# Mutating a helical minibinder against a DUF4440 domain-containing protein

The target is a DUF4440 domain-containing protein from unclassified Flavobacteriaceae: MTKTLIISLFFLFQNLIYTQDTISLIDKDQIRSVLKKQETDWNKGDIDSFMKGYLNSNDLVFNGSKGPFYGFKSVKERYKNTYPTKNEMGKLKFEILKISGITKYVAYLVGKYILIYPENKDSGFFTLTFVKLNNEWLILSDHTSKSNNYK

The starting design is a 75-residue minibinder: MSEEERRKIKKEIKELKQALVGLRALLRQLKRQLKDVEENDKDEEIIEHLKWQILVVERIISVFERKVEKLKKKL

Computed backbone of the complex, before any changes:
């Protein structure tokens, strides 16, 4: 794991003194299903459907290698610009490492992505914050870093 | 609107307000930690991480405050 990912997990846990794991196994399964649907939609080449895992709000924040993007429209444009065709999209696989409740309505997820291409792979780690609104879990923030390893 | 629907809306408002109390306390704690690291440790990676956490918590608070206001309008 990179230094940045380790530091992120450490500070998040230390700053959650008010919370305990307050989400059910059903909540965790719903959160896992969001990522599984994103994986499926990405692998169909459907970025519009992939984006449905994110909260459609000006409060959405994505922070990746090109810096932060604010709001649903900006994040969607970032994905379409970075991955303009199915060839650039590759095949996406997610590995979920941890899901923890912050409150009944807020959850934290750590995961790994792998993008598979005919002759190489890209991978990295991400930290997601989910919010539950209208009985639905959606991504409010996404912090993604590319791995320095060739895995 | 039925009495059961009104009860569910009031319960959701109460639960969101309780979450907001905790999130606001977390936000204050993060801001104190940021100030401390900026003045004493000056580790840039930690500072940027704390700033990201503050931003995220502020965004959660904003989303929940708007949801509470929308729910109040239904009553």
């Amino acid at each position: 794991m990179t230094k940045t990912l380790i530091i992120s997990l450490f500070f998040l846990f230390q700053n959650l003194i008010y919370t305990q794991d307050t989400i059910s196994l059903i909540d965790k399964d719903q959160i896992r299903s969001v990522l599984k649907k994103q994986e499926t939609d990405w692998n169909k080449g459907d970025i519009d459907s992939f984006m449905k895992g994110y909260l459609n709000s000006n409060d959405l924040v994505f922070n990746g290698s090109k810096g932060p993007f604010y709001g649903f429209k900006s994040v969607k444009e970032r994905y379409k610009n970075t991955y303009p065709t199915k060839n650039e999209m590759g095949k996406l696989k997610f590995e979920i490492l941890k899901i923890s409740g912050i409150t009944k309505y807020v959850a934290y997820l750590v995961g790994k992505y792998i993008l598979i291409y005919p002759e190489n792979k890209d991978s990295g780690f991400f930290t997601l914050t989910f919010v539950k609104l209208n009985n639905e879990w959606l991504i409010l923030s996404d912090h993604t870093s590319k791995s320095n390893n060739y895995k | 609107m039925s009495e059961e629907e009104r009860r569910k809306i009031k319960k959701e408002i109460k639960e969101l307000k309780q979450a907001l109390v905790g999130l606001r306390a977390l936000l204050r704690q993060l801001k104190r930690q940021l100030k401390d690291v900026e003045e004493n440790d000056k580790d840039e990676e930690i500072i940027e991480h704390l700033k990201w956490q503050i931003l995220v918590v502020e965004r959660i608070i904003s989303v929940f405050e708007r949801k509470v206001e929308k729910l109040k309008k239904k009553l």

All structures and outcomes here come from computational prediction, and none has been measured in an experiment.

The site consists of target strands bearing Val61, Val106, Val131 and Leu140, bordered by loops that include Asp59, Tyr105 and Asn134. The binder's second helix lies across the strands, presenting Trp52, Val56, Arg59, Ile60, Val63 and Phe64, while its first helix meets target residues Thr103 to Tyr105. Each variant is made from, and compared with, the current lead, initially the starting design.

## E15D, L30F and R59H

Together, E15D, L30F and R59H are predicted to be severely damaging, and no reliable complex emerges. Binder Glu15 originally forms a salt bridge with target Lys104, while binder Arg59 hydrogen-bonds to the backbone of target Asn58 and Asp59. Shorter side chains may not reach these partners. Leu30 has no steady target contact, but blame cannot be apportioned.

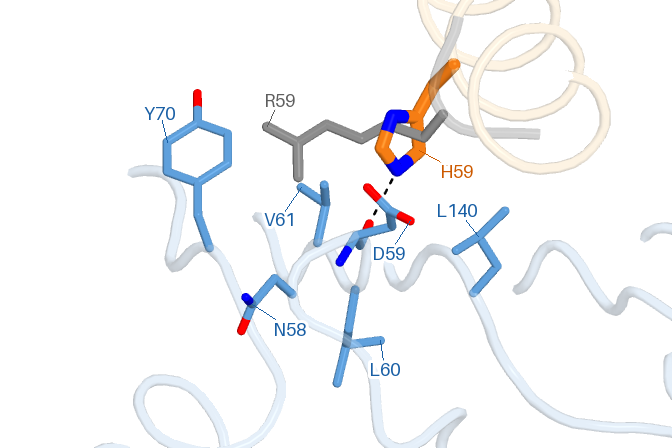
R59H near target Asn58, Asp59 and Val61, with the old side chain gray, the new one orange and target residues blue. These views use one predicted model apiece and draw its polar contacts as dashes; only those that persist from model to model count as bonds in the text.

## E45A

E45A is predicted to be neutral and is not retained. Binder Glu45 only grazes target Thr4, and alanine makes no steady contact. Although the pose shifts, this carboxylate appears dispensable.

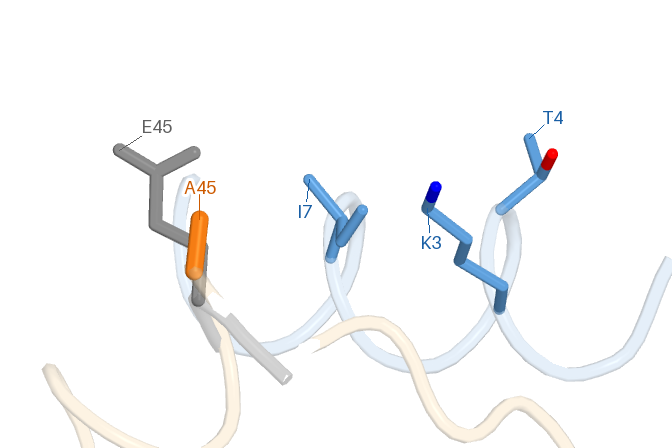
E45A beside target Lys3, Thr4 and Ile7.

## K67Y

K67Y is predicted to boost binding and becomes the current lead. Binder Lys67, on the second helix, rests against target Leu133 and hydrogen-bonds to Asn134. Tyrosine keeps the Leu133 contact and bonds to the Asn134 backbone, while binder Glu12 gains contact with target Tyr105. A rigid ring plausibly covers leucine better than a flexible chain does, while still offering a polar tip.

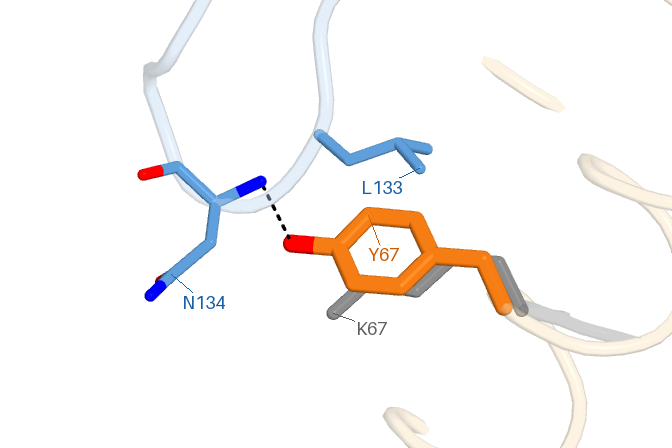
K67Y with target Leu133 and Asn134.

## Q29N

Q29N is predicted to be tolerated, without gain, and the lead stands. Neither amide at this first-helix position steadily touches the target.

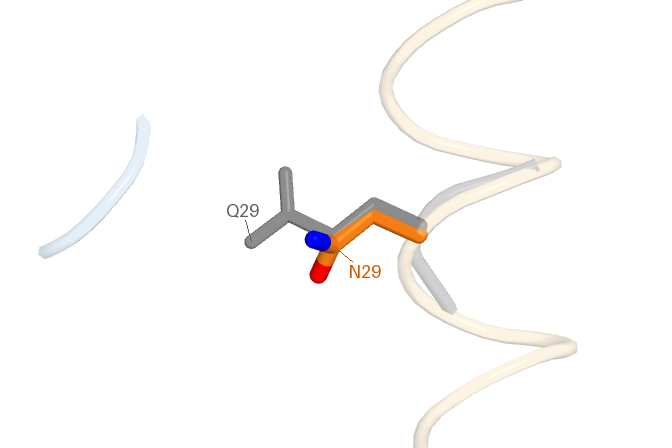
Q29N, with no target residue near enough to draw.

## L55F

L55F is computed to be strongly unfavorable. Binder Leu55, on the second helix, only brushes target Val61 and Tyr70, whereas phenylalanine presses against both. Binder Arg59 loses those same partners, though it gains a salt bridge to target Asp59, and the Glu12 contact with target Tyr105 disappears. The ring may win its contacts at the expense of a more valuable neighbor.

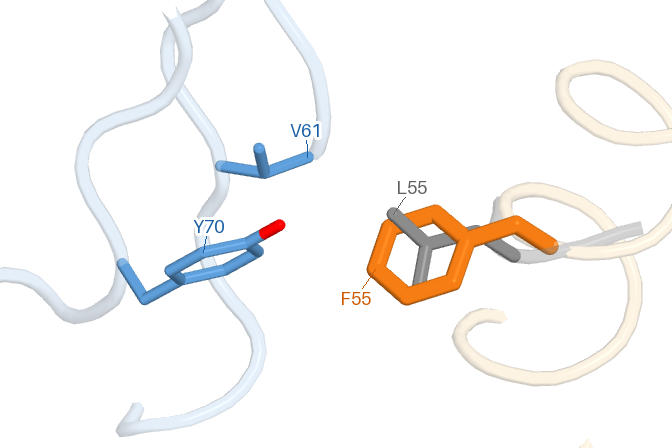
L55F beside target Val61 and Tyr70.

## W52R

W52R is predicted to be highly deleterious, leaving the binder's placement uncertain. In the lead, the indole of Trp52 lies over target Val61, Asn63, Ser141 and His143. Arginine is long but flexible and charged, and probably cannot replace that broad, flat surface.

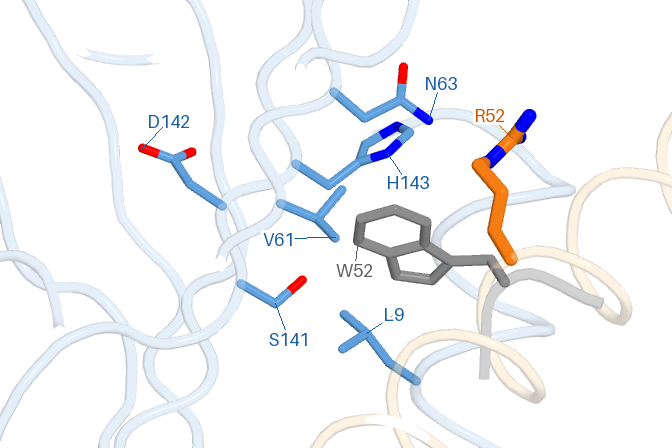
W52R with target Val61, Asn63, Ser141 and His143.

## D36Y, N40E and L55M

The variant carrying D36Y, N40E and L55M is inferior by the score. Binder positions 36 and 40 make no steady target contact before or after. Met55 settles against target Val61, which leucine only skims. Closer contact here again accompanies a loss, but the contacts do not explain it, and any of the mutations could contribute.

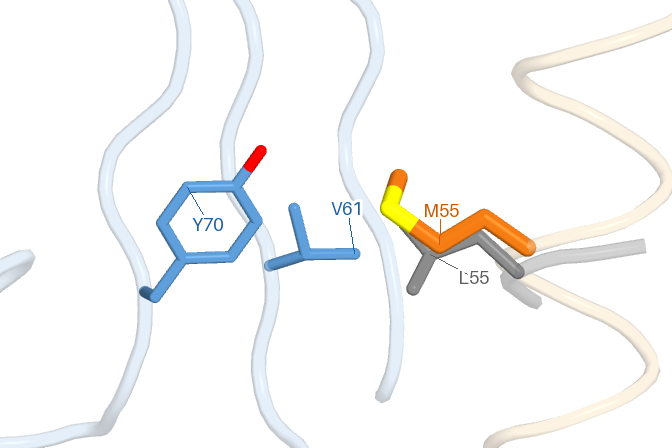
L55M near target Val61 and Tyr70.

## Q29N, D41V and H49N

Q29N, D41V and H49N are together predicted to be neutral and are set aside. Binder His49 contacts target Leu5 and Ser8; asparagine instead meets Ile7 and hydrogen-bonds to Ser8. Binder Asn29 grazes target Asn15, and loop position 41 stays clear of the target. Binder Glu12 loses target Tyr105, suggesting that this contact is not essential.

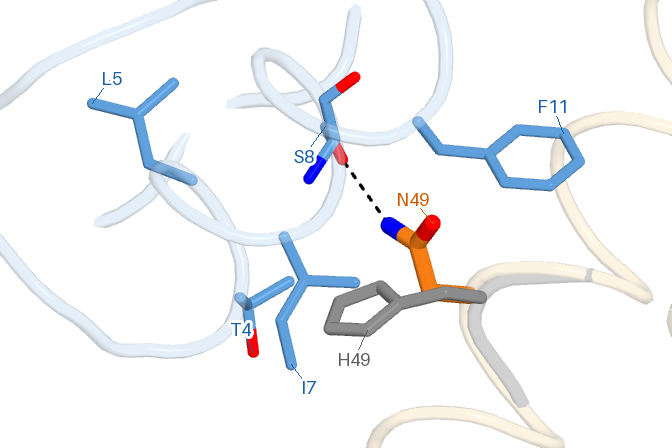
H49N among target Leu5, Ile7 and Ser8.

## E45D, R59E and S62A

Combining E45D, R59E and S62A is predicted to diminish binding sharply, with no dependable pose. In the lead, binder Glu45 hydrogen-bonds to target Thr4, and Ser62 lightly touches target Asp59. The charge reversal at binder position 59 is the likeliest cause: glutamate cannot donate arginine's hydrogen bonds and would face an acidic target residue.

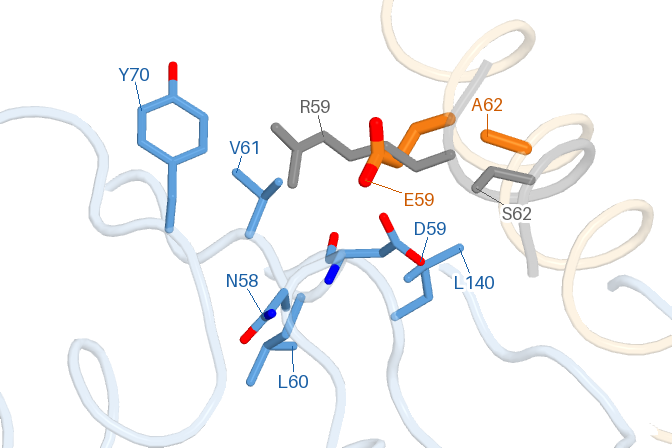
R59E and S62A near target Asn58, Asp59 and Val61.

## R59Y

R59Y is computed to be very unfavorable, and the complex is no longer modelled with confidence. This variant isolates binder Arg59, whose side chain runs along target Val61 and Tyr70 and bonds to the backbone of Asn58 and Asp59. Tyrosine offers nonpolar surface, but presumably lacks the geometry and multiple donors of a guanidinium group.

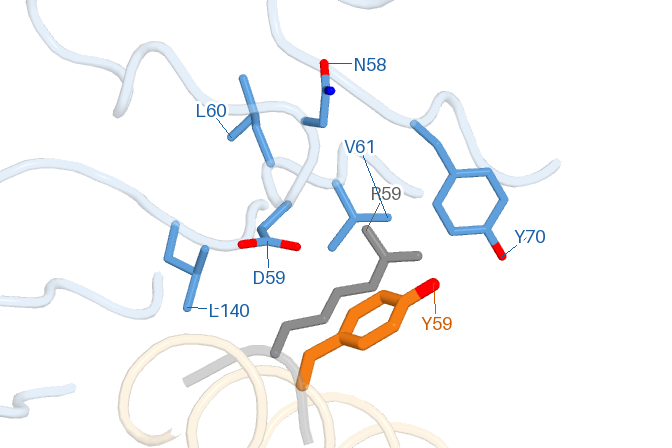
R59Y with target Asn58, Asp59, Val61 and Tyr70.

## E12A, L16K and R59M

The E12A, L16K and R59M variant is far inferior by the score and finds no convincing docked position. Binder Glu12 and Leu16 both lean on target Tyr105 in the lead, so the mutations disturb both helices. Methionine resembles arginine's aliphatic stem without its hydrogen-bonding head, a loss that may add to the damage.

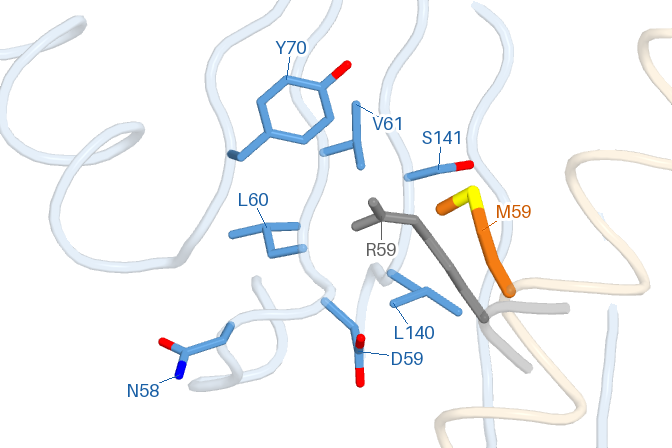
R59M near target Asn58, Asp59, Val61 and Leu140.

## H49Y, R59S and F64A

H49Y, R59S and F64A are jointly predicted to be severely deleterious, and the binding mode is unresolved. Alanine removes the Phe64 ring that sits among target Tyr105, Val106, Val131 and Leu133, and serine is probably too short for Arg59's backbone partners. Either could suffice, masking any effect of tyrosine where His49 meets target Leu5 and Ser8.

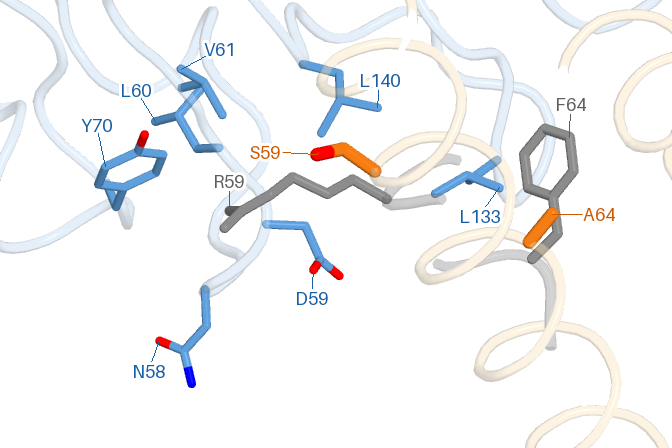
R59S and F64A with target Asn58, Asp59, Val61 and Leu133.

## L23K, E45K and F64Y

With L23K, E45K and F64Y, predicted binding is greatly diminished. Binder Tyr64 hydrogen-bonds to target Thr103 and keeps Tyr105 and Val106, but gives up Val131 and Leu133. Binder Lys23 grazes target Ile102 instead of Val106, and Lys45 loses the bond to target Thr4.

Binder Glu15, Ala19 and Ile60 also shed nonpolar contacts, and gains at Arg59 and Ser62 do not compensate. The hydroxyl may pull the ring out of its hydrophobic seat, although the lysines could share responsibility.

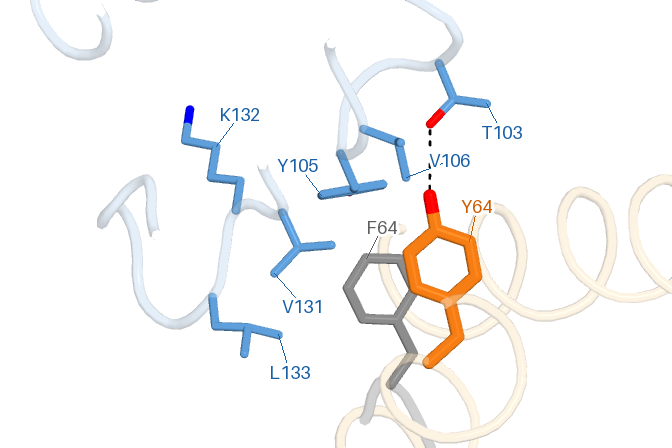
F64Y among target Thr103, Tyr105, Val106, Val131 and Leu133.

## E15L, W52I and R66Y

E15L, W52I and R66Y together are predicted to be very damaging, yielding no trustworthy arrangement. The mutations remove the salt bridges from binder Glu15 to target Lys104 and from binder Arg66 to target Asp59. Isoleucine, though hydrophobic, probably cannot span the patch under Trp52. These losses cannot be separated.

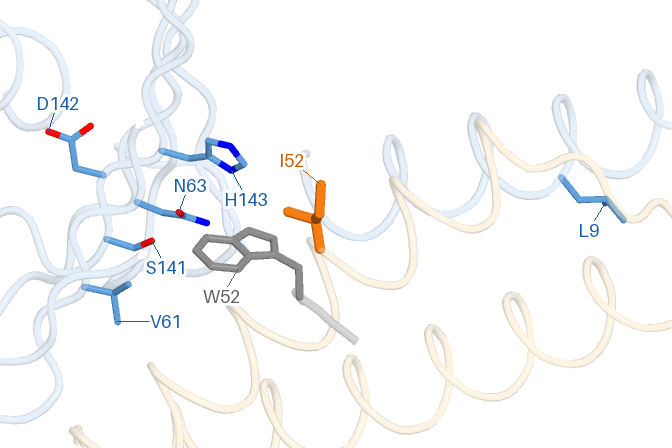
W52I near target Val61, Asn63, Ser141 and His143.

## W52N

W52N is computed to be strongly unfavorable. The binder still docks, but its asparagine only brushes target Asn63 and His143, leaving Val61 and Ser141 behind. Taken with the arginine and isoleucine variants, this suggests that the position needs a large, flat ring.

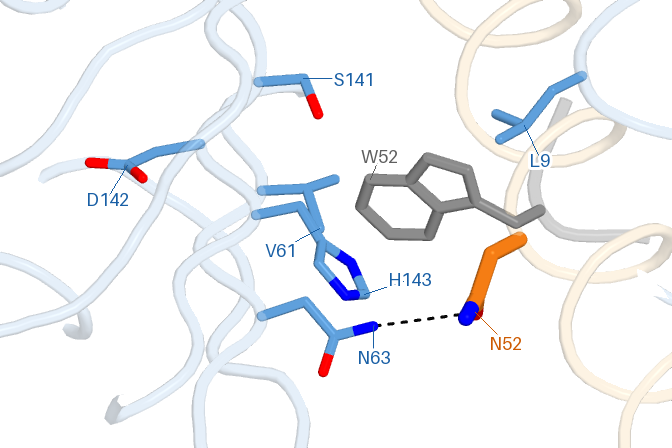
W52N beside target Val61, Asn63, Ser141 and His143.

## L16I, S62G and V63A

The combination of L16I, S62G and V63A is predicted to be deleterious. Binder Ile16 preserves contact with target Tyr105, though Glu12 loses it, and binder Asn-free position 49, still histidine, gains target Ile7. Binder Val63 touches target Leu55, Asp59, Leu133 and Leu140; alanine retains only Asp59. Uncovering the leucines is a plausible cost. Gly62 grazes target Asp59 as serine does, but may also loosen the helix.

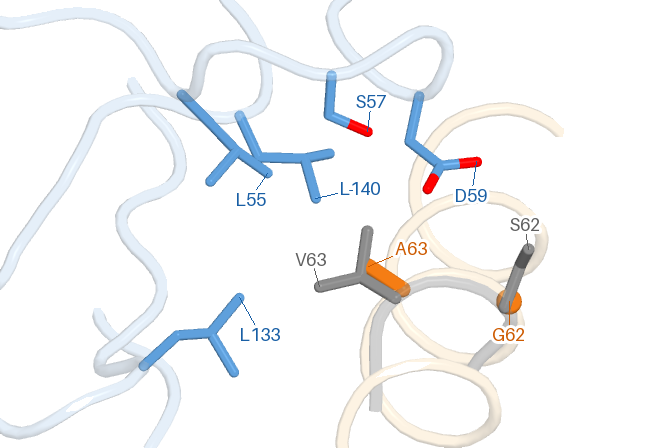
V63A and S62G with target Leu55, Asp59, Leu133 and Leu140.

## A19S, N40E and I60A

A19S, N40E and I60A are together predicted to be advantageous, and this variant becomes the current lead. Binder Ser19 keeps alanine's contact with target Thr103 and adds a hydrogen bond, while position 40 remains away from the target. Binder Ile60 lies against target Val106, Thr129, Val131 and Leu140, but alanine merely skims Leu140.

Meanwhile, binder Leu23 settles onto target Thr103 and Val106, and binder Arg59 exchanges target Tyr70 for Leu140. A smaller residue at 60 may let the helices seat differently, or the serine bond may drive the gain; no variant separates these explanations.

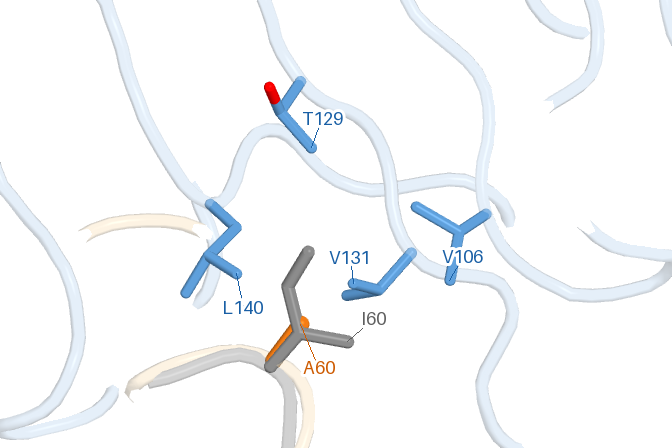
I60A facing target Val106, Thr129, Val131 and Leu140.

## I46L

I46L is predicted to be neutral and is not kept. Binder Ile46, on the second helix, has no steady target partner, and leucine's glancing contact with target Ile7 apparently adds little.

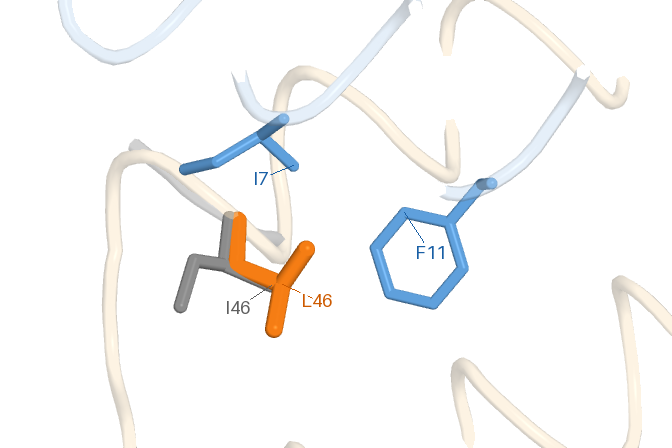
I46L near target Ile7 and Phe11, with the old binder laid onto the new pose.

## K8A

K8A leaves predicted binding essentially unchanged, and the lead stands. Neither residue at this first-helix position steadily engages the target.

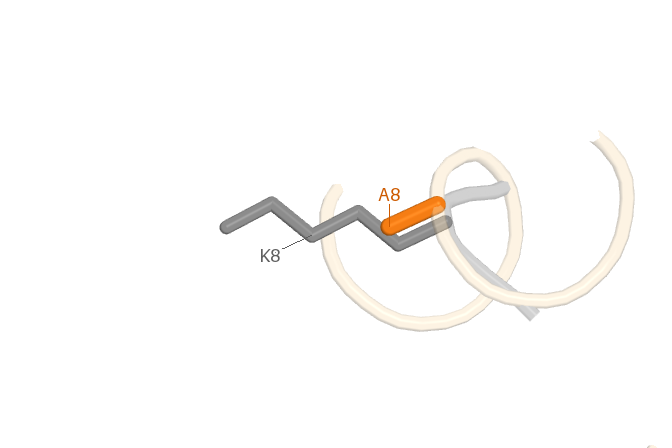
K8A, with no target residue within drawing range.

## The resulting design

The best design carries A19S, N40E, I60A and K67Y. It is far superior to the start by the score, and its interface is predicted with confidence.

Its sequence is: MSEEERRKIKKEIKELKQSLVGLRALLRQLKRQLKDVEEEDKDEEIIEHLKWQILVVERAISVFERYVEKLKKKL

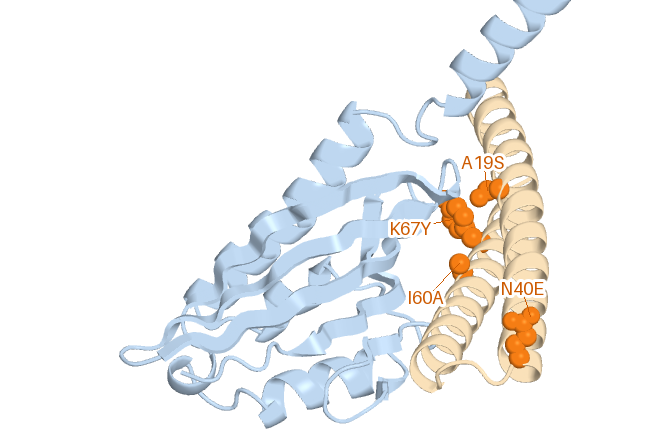
The whole final complex, with the target pale blue, the binder pale orange and side chains that differ from the start as orange spheres.

## What the target wants from a binder

The predictions favor tryptophan at binder position 52, spanning target Val61 to His143, and arginine at 59, bonding to the backbone of target Asn58 and Asp59. Every variant replacing either fares far worse. Tyrosine is favored over lysine at 67, where it covers target Leu133 and bonds to Asn134.

Evidence from combined mutations supports Phe64 and Val63 on the target's hydrophobic patch, and the salt bridges from binder Glu15 to target Lys104 and binder Arg66 to target Asp59. Binder Leu16, Leu23 and Val56 supply further nonpolar contact in the model. Serine at 19, bonding to target Thr103, and alanine at 60 are favored as part of a set.

The predictions argue against phenylalanine at binder position 55 and, less certainly, against shrinking Val63 or making the ring at 64 polar. The mutations tried at peripheral positions 8, 29, 41, 45 and 46 bring no predicted gain. More contact is not automatically better here: the computed preference is for side chains that fit without displacing their neighbors.